Shaping a minibinder against a Spiroplasma transposase-like protein

A tyrosine lies midway along a β-strand of the target, with another tyrosine two places to one side and a phenylalanine two places to the other. The target is a UPF0236 family transposase-like protein from an unclassified Spiroplasma, possibly a single domain of it, and the binder is a 75-residue miniprotein. Every structure and outcome here comes from prediction, and no binding was measured.

Target sequence: MFNFNKFSANIYENALNQLKEKVERIDNIIFKKRDKIKYFVKEIKTRKIKTEFGILIYKRRIYKYLYKGKWKYVPLVDKQFGVEKWQRIINDLKLKIIAEIVKNKRYSDILDMFNCKLHFSSVSRILRKALIKRKDKKIDLKNWENLYINLDDAHVTLKNKNNKSYLQIIRIISFNTGKENNKSLNKKYCYFFLNKKTRGAEFNALFIKKQIQKFFKNYENIKLIIVGIVLNELKKLLKF

Starting binder sequence: MIEFTISGSVSATFYPDGDDPWVLVEFIADPTDEELEALARVAARLLMRLYPDADEEDAYEQLLDLIIKQRDRLN

Modelled complex:
Amino acid sequence: MFNFNKFSANIYENALNQLKEKVERIDNIIFKKRDKIKYFVKEIKTRKIKTEFGILIYKRRIYKYLYKGKWKYVPLVDKQFGVEKWQRIINDLKLKIIAEIVKNKRYSDILDMFNCKLHFSSVSRILRKALIKRKDKKIDLKNWENLYINLDDAHVTLKNKNNKSYLQIIRIISFNTGKENNKSLNKKYCYFFLNKKTRGAEFNALFIKKQIQKFFKNYENIKLIIVGIVLNELKKLLKF
Amino acid sequence: MIEFTISGSVSATFYPDGDDPWVLVEFIADPTDEELEALARVAARLLMRLYPDADEEDAYEQLLDLIIKQRDRLN
């Protein structure tokens, strides 16, 4: 009789076996195609690493090579897959954990999603270290006369199941260098949640200066024009 | 401080400051629709740290609408 639980367990085991076979096959290809003058086989060792399907166990060659008068050691197949010496969790699983946290999963829920035993501290450490960052190039203000800074407040009304209401005000700050054909040029924007600490001119000035430095270059001599909500002293505090 | 980086274009920072925590969200570049949806979700999640009994999906929808209107340049 077909058993769904047994079928699911077989799927994970089959996936791990396929991964093992693929890694070990690639290790054999590397052995045959490597620069044999540079890389000498030192030993074959077993590696364990956590994946979404469970613990992957595979054997691979560790090579030695001479670099600036010293012998160095490298498992070439691990290098090809981006697996580091002390790494316990495969990179693909780390990225899936980050994606689930961005999707509003609690740590405990994430621990149950994958067929491997993850410790709570491992999830927390992944969040602290594995940032996926791509920085955009800064916009050059060299050829622009003015930077317009618009402050606008928007309201988010939050309700709970008891019909209690909370109001969160969002301060939206946008930047542009003017308009052409009814479109803002070099537009950037950010926002923060407004509270006692963030509503004053000093916080807004520091925040705006930080964002200008993040979004733009050659900003030191541009004329700053504040539009929208007027905060006393903000113009005086916006100096580089 | 806890920083969530969704892409090179969008980040969110949570400042747990004792009894008066606050949140900072930054748009670094022109975001794609997917980046706006992810940002609205992260921002709504951070709002639940301030108002833990509030409806996260309702906050997400309001934040997404607000962010889309800002991208579409209401001027």
């Amino acid at each position: 009789m077909f058993n769904f639980n047994k079928f699911s367990a077989n799927i994970y085991e089959n996936a791990l076996n396929q991964l093992k076979e693929k890694v070990e096959r690639i290790d054999n290809i590397i052995f045959k195609k490597r620069d044999k003058i540079k890389y000498f086989v030192k030993e074959i060792k077993t590696r364990k690493i956590k994946t979404e399907f469970g613990i992957l166990i595979y054997k691979r060659r560790i090579y030695k090579y001479l670099y600036k008068g010293k012998w160095k050691y490298v498992p070439l197949v691990d290098k090809q897959f981006g697996v580091e010496k002390w790494q316990r969790i495969i990179n693909d699983l780390k990225l899936k954990i980050i994606a689930e946290i961005v999707k509003n999963k609690r740590y405990s829920d994430i621990l149950d999603m994958f067929n491997c035993k993850l410790h709570f501290s491992s999830v927390s450490r992944i969040l602290r270290k594995a940032l996926i960052k791509r920085k955009d190039k800064k916009i050059d203000l060299k050829n622009w006369e003015n930077l317009y800074i618009n402050l606008d407040d928007a309201h988010v009304t939050l309700k709970n199941k008891n019909n209690k209401s909370y109001l969160q005000i969002i301060r939206i700050i946008s930047f542009n260098t003017g308009k052409e054909n009814n479109k803002s040029l070099n537009k950037k924007y950010c926002y923060f949640f407004l509270n006692k600490k963030t509503r004053g001119a000093e916080f807004n000035a520091l925040f705006i200066k930080k964002q200008i430095q993040k979004f733009f270059k050659n900003y030191e001599n541009i004329k700053l024009i504040i539009v929208g909500i007027v905060l006393n002293e903000l113009k005086k505090l916006l100096k580089f | 401080m806890i920083e969530f980086t969704i892409s090179g274009s969008v980040s969110a920072t949570f400042y747990p400051d004792g009894d008066d925590p606050w949140v900072l969200v930054e748009f670094i570049a022109d975001p794609t629709d997917e980046e706006l949806e992810a940002l609205a979700r992260v921002a709504a999640r951070l709002l639940m740290r301030l108002y833990p009994d509030a409806d996260e999906e309702d906050a997400y929808e309001q934040l997404l609408d607000l962010i889309i209107k800002q991208r579409d340049r209401l001027n």

That central tyrosine is the target's Y191. In the starting design, the binder's third strand runs beside it, with V23, V25 and F27 making backbone hydrogen bonds to the target's F193, Y191 and Y189. The binder's two helices and the loop between them cover neighboring surfaces. Each candidate applies one or more swaps to the best design so far and is compared with that design.

The first candidate is D20E+A38L+A59V. The binder's loop residue D20 grazes the target's N195, K196 and K197. A38, in the first helix, has no steady contact, and A59, in the second, just reaches the target's L158. Predicted binding is weaker, and the swaps are dropped. The variant cannot be placed on the target with confidence. All three side chains grow, so crowding is possible, but none can be singled out.

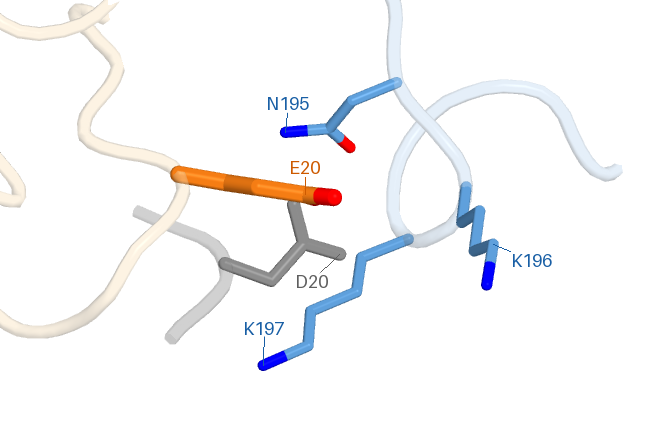
The D20E swap beside target residues N195, K196 and K197, with the old side chain in gray, the new one in orange and the target's residues in blue. Here and below, any dashes link polar atoms that lie close in one sampled model; some don't hold up in repeat predictions, and the text doesn't count them.

Next comes R41F+D55Y+Q62R. R41, in the first helix, brushes the target's V102, while the loop residue D55 pairs its backbone with the target's K159. Q62, in the second helix, rests on the target's V156 and hydrogen-bonds to the backbone of T157. Computed binding goes down, again without a dependable model of the complex. Each swap alters charge as well as shape, and the cause stays unresolved.

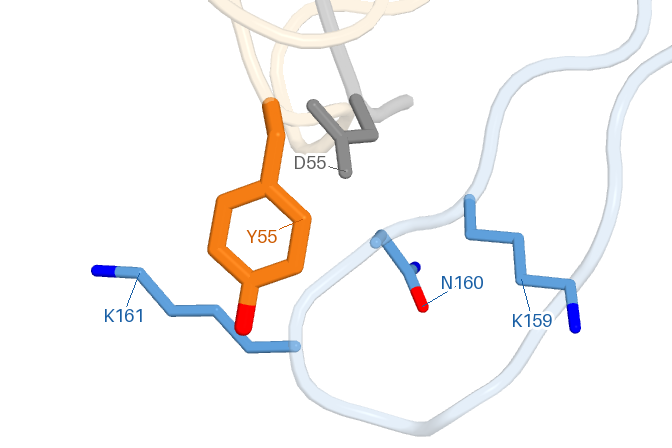
The D55Y swap with target residues K159, N160 and K161.

L24N+F27G changes the pairing strand itself. L24 lies against the target's F207, and F27 contacts both Y189 and Y191 of the target. The pair is predicted to impair binding, and no reliable binding position emerges. A loss of hydrophobic contact is a plausible reason, since asparagine is polar and glycine has no side chain. Both also favor strands less than the residues they replace.

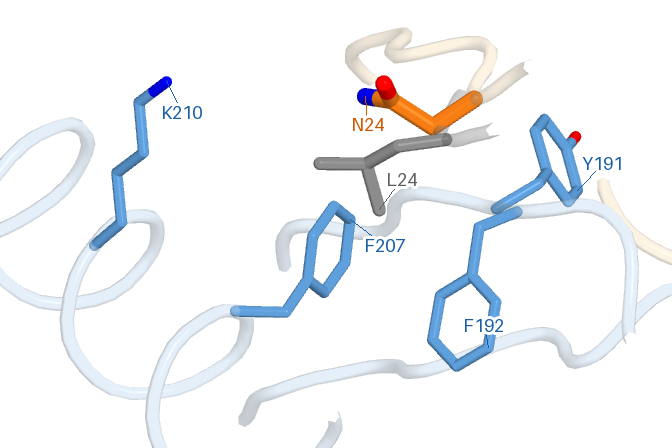
The L24N swap with target residues Y191, F192, F207 and K210.

Q62K+Q70Y replaces two glutamines in the second helix. Q62 touches the target's V156 and T157, and Q70 sits against its I172 and Y189. Predicted affinity increases, and this becomes the best design so far. K62 keeps the bond to the T157 backbone, though it leaves V156. Y70 packs against the target's D152, A154 and I172 and hydrogen-bonds to D152. A ring with a polar tip seems well suited to a nonpolar patch edged by an acid, but either swap may contribute.

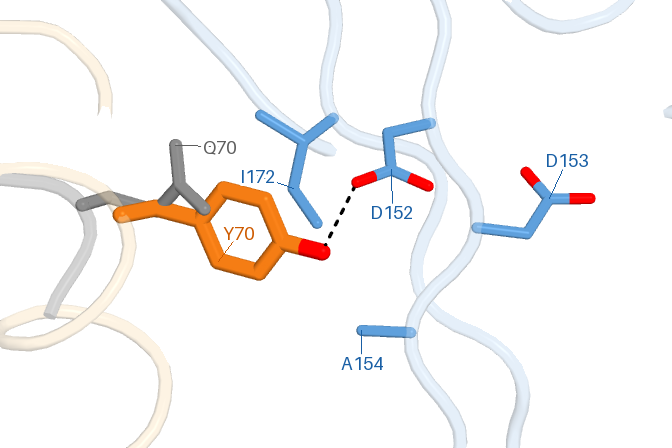
The Q70Y swap with target residues D152, D153, A154 and I172.

On that background comes E34D+R41Q+D53E. E34 and R41, in the first helix, make no lasting contact, whereas the loop residue D53 hydrogen-bonds to the target's N160 and Y166. Predicted binding is weaker, and the placement of the binder becomes uncertain. A longer acid at 53 may miss its partners, or the other swaps may unsettle the helix, which aspartate favors less than glutamate does.

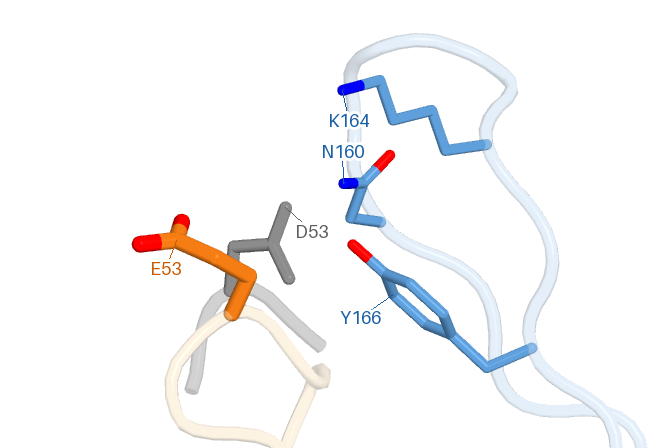
The D53E swap with target residues N160, K164 and Y166.

In V23I+A59V, each residue gains bulk. V23 meets the target's F193 through both backbone and side chain, and A59 lightly touches the target's L158. Predicted affinity decreases, with no trustworthy complex to inspect. A59V has now appeared in two unfavorable combinations, which casts suspicion on it without clearing V23I.

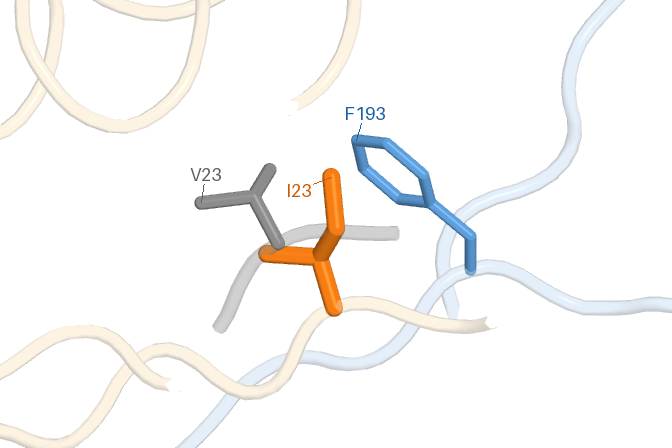
The V23I swap beside the target's F193.

T5P+L24M+Y51R spans three regions of the binder. T5, in the first strand, makes a backbone hydrogen bond to the target's A130, and L24 rests on the target's F207. The loop residue Y51 packs against the target's L158 and Y166 and hydrogen-bonds to Q168. Computed binding goes up, and all three swaps are carried forward.

P5 gives up the backbone bond and instead leans on the target's L127 and A130. M24 stays on F207, keeping the hydrophobic character that asparagine lacked. R51 retains only the contact with Y166, while the binder's K62 now reaches the target's L158. With contacts both gained and lost, the source of the improvement is unclear.

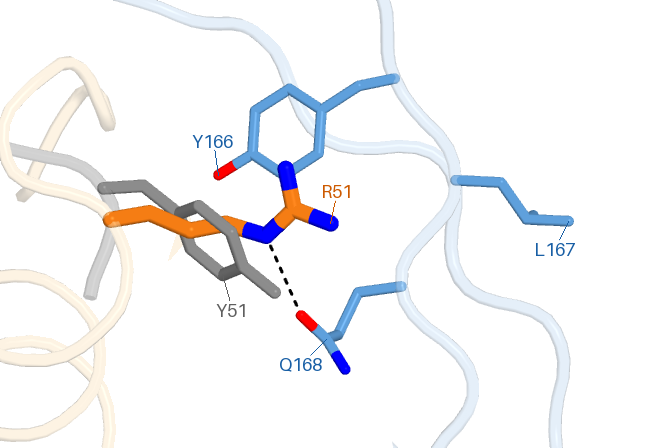
The Y51R swap with target residues Y166, L167 and Q168.

A29D+R51Y alters a loop residue that skims the target's Y189 and restores tyrosine where R51 lies on the target's Y166. The combination is predicted to impair binding, so A29 and R51 stay. D29 does form a salt bridge with the target's K188, and Y51 regains L158 and Q168. Nearby, however, the binder's D53, D58 and K62 lose contacts with the target's K161, K159 and L158, respectively. Those losses may outweigh the gains, a reminder to look beyond the swapped residues.

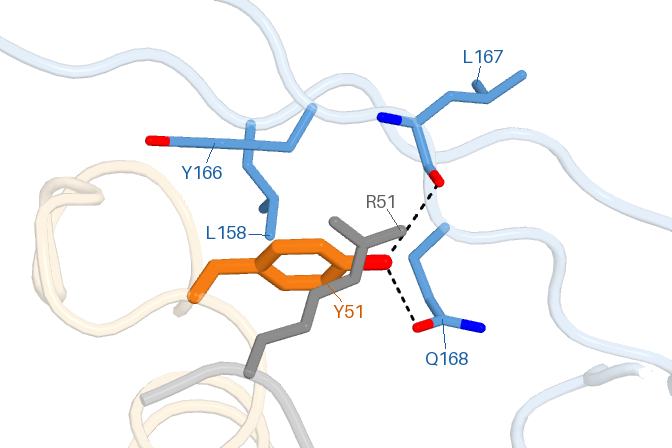
The R51Y swap with target residues L158, Y166, L167 and Q168.

E3D shortens a first-strand acid that, in the best design so far, only grazes the target's K214. Predicted binding is weaker, and E3 is kept. D3 has no steady partner, and the binder shifts on the target. Its P5 leaves the target's A130, while its V10 and S11 meet the target's I132 and L131. These contacts do not clearly explain the decline.

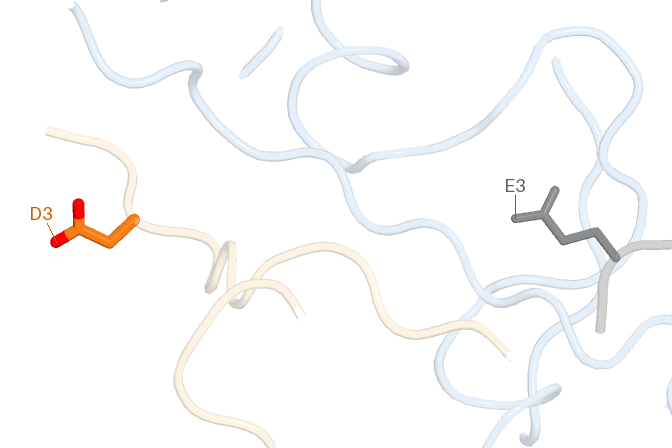
The E3D swap, with no target residue close enough to be drawn.

A59M lengthens the second-helix alanine at the fringe of the target's L158. Predicted affinity decreases sharply, and the binder no longer has a well-defined position. Here the effect belongs to a single swap. Taken with the two candidates carrying valine, it suggests that position 59 has little room, either against the target or within the binder's own fold.

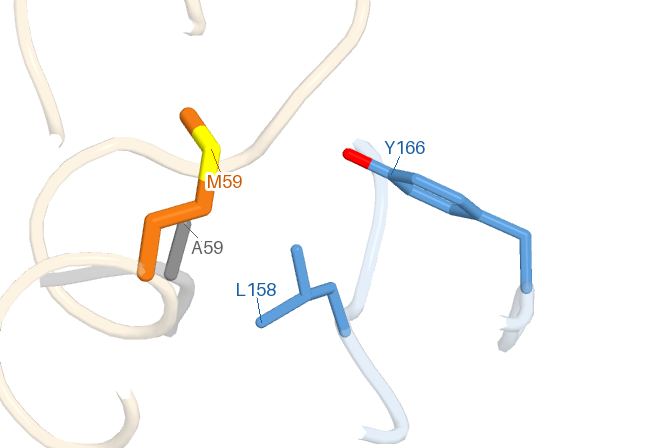
The A59M swap with target residues L158 and Y166.

L47I+Y70F makes two conservative changes. L47, in the first helix, contacts the target's F193, and Y70 covers the target's D152, A154 and I172. Computed binding goes down. I47 still touches F193, but F70 loses D152 and A154 and lies against I172 and Y189. The missing hydroxyl, and with it the hydrogen bond to D152, is the likelier reason, although a branched isoleucine in the helix could also carry a cost.

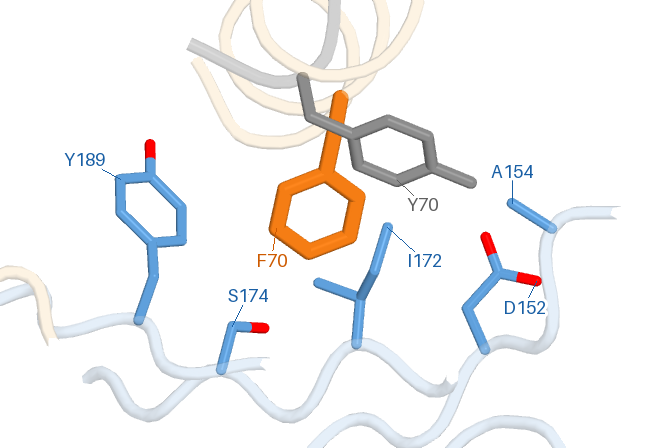
The Y70F swap with target residues D152, A154, I172, S174 and Y189.

V25L acts at the middle of the pairing strand. At this stage V25 holds the target's Y191 through a backbone hydrogen bond alone. Predicted binding is much stronger, and the swap is kept. L25 preserves that bond and adds packing against Y191, probably because leucine reaches farther than valine. Along the same strand, the binder's W22 picks up the target's F192, and the adjoining P21 bonds to N195 through its backbone, hinting that the whole segment seats better.

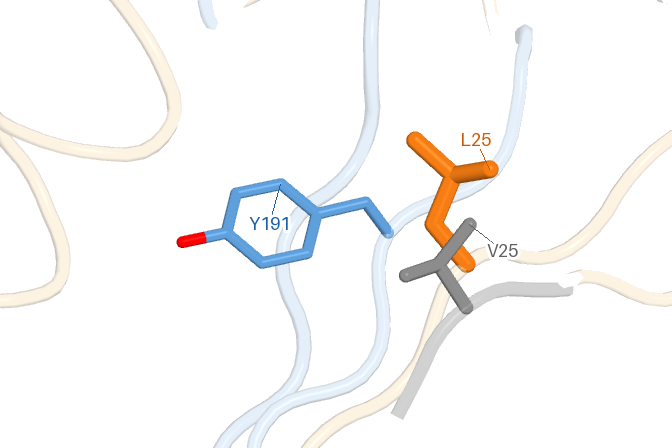
The V25L swap beside the target's Y191.

D17E+F27Y follows. The loop residue D17 forms a salt bridge with the target's K197, and F27 packs against the target's Y189 and Y191. The pair is predicted to improve binding and joins the best design so far. E17 has no steady contact, and the binder's W22 now rests on K197. Y27 keeps the contacts of phenylalanine and adds a hydrogen bond to Y191, which offers the more evident explanation.

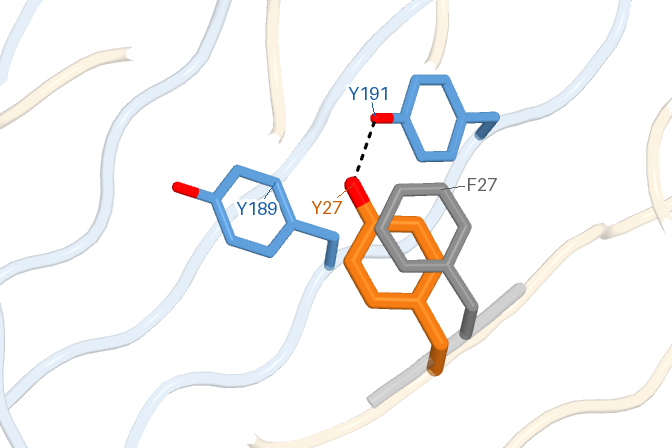
The F27Y swap with target residues Y189 and Y191.

Y27F removes just the hydroxyl that bonds to the target's Y191, leaving E17 in place. Predicted affinity decreases, so Y27 stays. F27 still pairs with the target's Y189 and packs on both tyrosines, but the bond to Y191 is gone. This isolates a benefit of tyrosine at 27, most likely from that hydrogen bond.

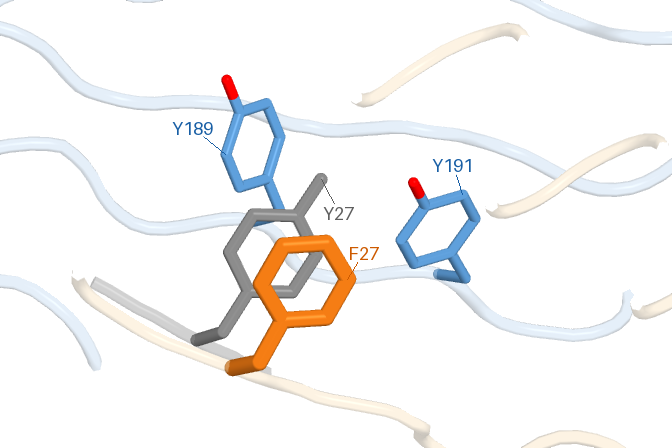
The Y27F swap with target residues Y189 and Y191.

D53H replaces a loop acid that now packs against and hydrogen-bonds to the target's N160, while pairing its backbone with K161. Computed binding is essentially unchanged, and D53 is retained. H53 keeps the backbone bond but loses N160, while the binder's D55 and K62 gain packing on the target's K159 and T157. The side-chain bond to N160 appears dispensable here, or is offset by these adjustments.

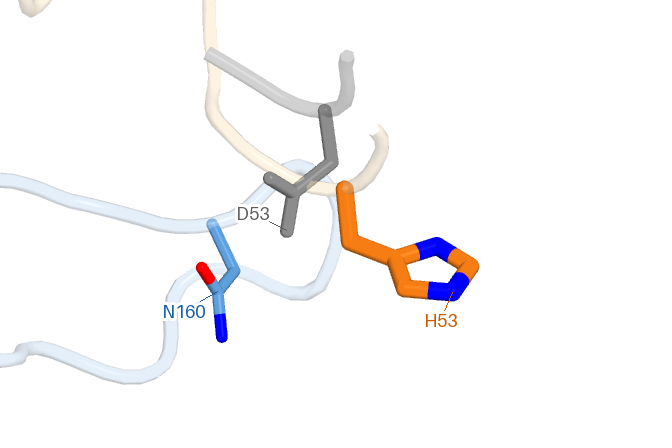
The D53H swap beside the target's N160.

The best design overall carries T5P+D17E+L24M+V25L+F27Y+Y51R+Q62K+Q70Y. Its predicted binding is much stronger than that of the starting design, and its interface is modelled with confidence.

Final binder sequence: MIEFPISGSVSATFYPEGDDPWVMLEYIADPTDEELEALARVAARLLMRLRPDADEEDAYEKLLDLIIKYRDRLN

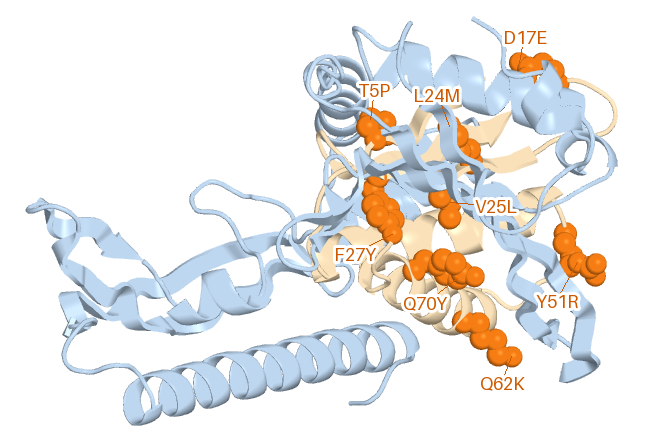
The whole final complex, with the target in pale blue, the binder in pale orange and the side chains that differ from the start as orange spheres.

The predictions favor a binder that pairs a strand with the target's Y189 to F193 segment and surrounds Y191 with well-fitted side chains. The clearest preferences, each shown by a single swap, are leucine over valine at binder position 25 and tyrosine over phenylalanine at 27. With less certainty, they favor a tyrosine at 70 that reaches the target's D152 while covering I172, and a hydrophobic side chain at 24 against the target's F207. In the final model, the binder's W22 lies among the target's F192, F203 and F207, and its V23, L47, L50 and L63 gather around F193.

At the edges, the predictions favor backbone hydrogen bonds along the target's T157 to K161 stretch, where binder position 53 accepts aspartate or histidine. K62 and R51 belong to favorable combinations, though neither is tested alone. The changes to avoid are added bulk at 59, shortening the glutamate at 3, stripping hydrophobic side chains from the pairing strand, and removing the hydroxyl at 27 or, probably, at 70.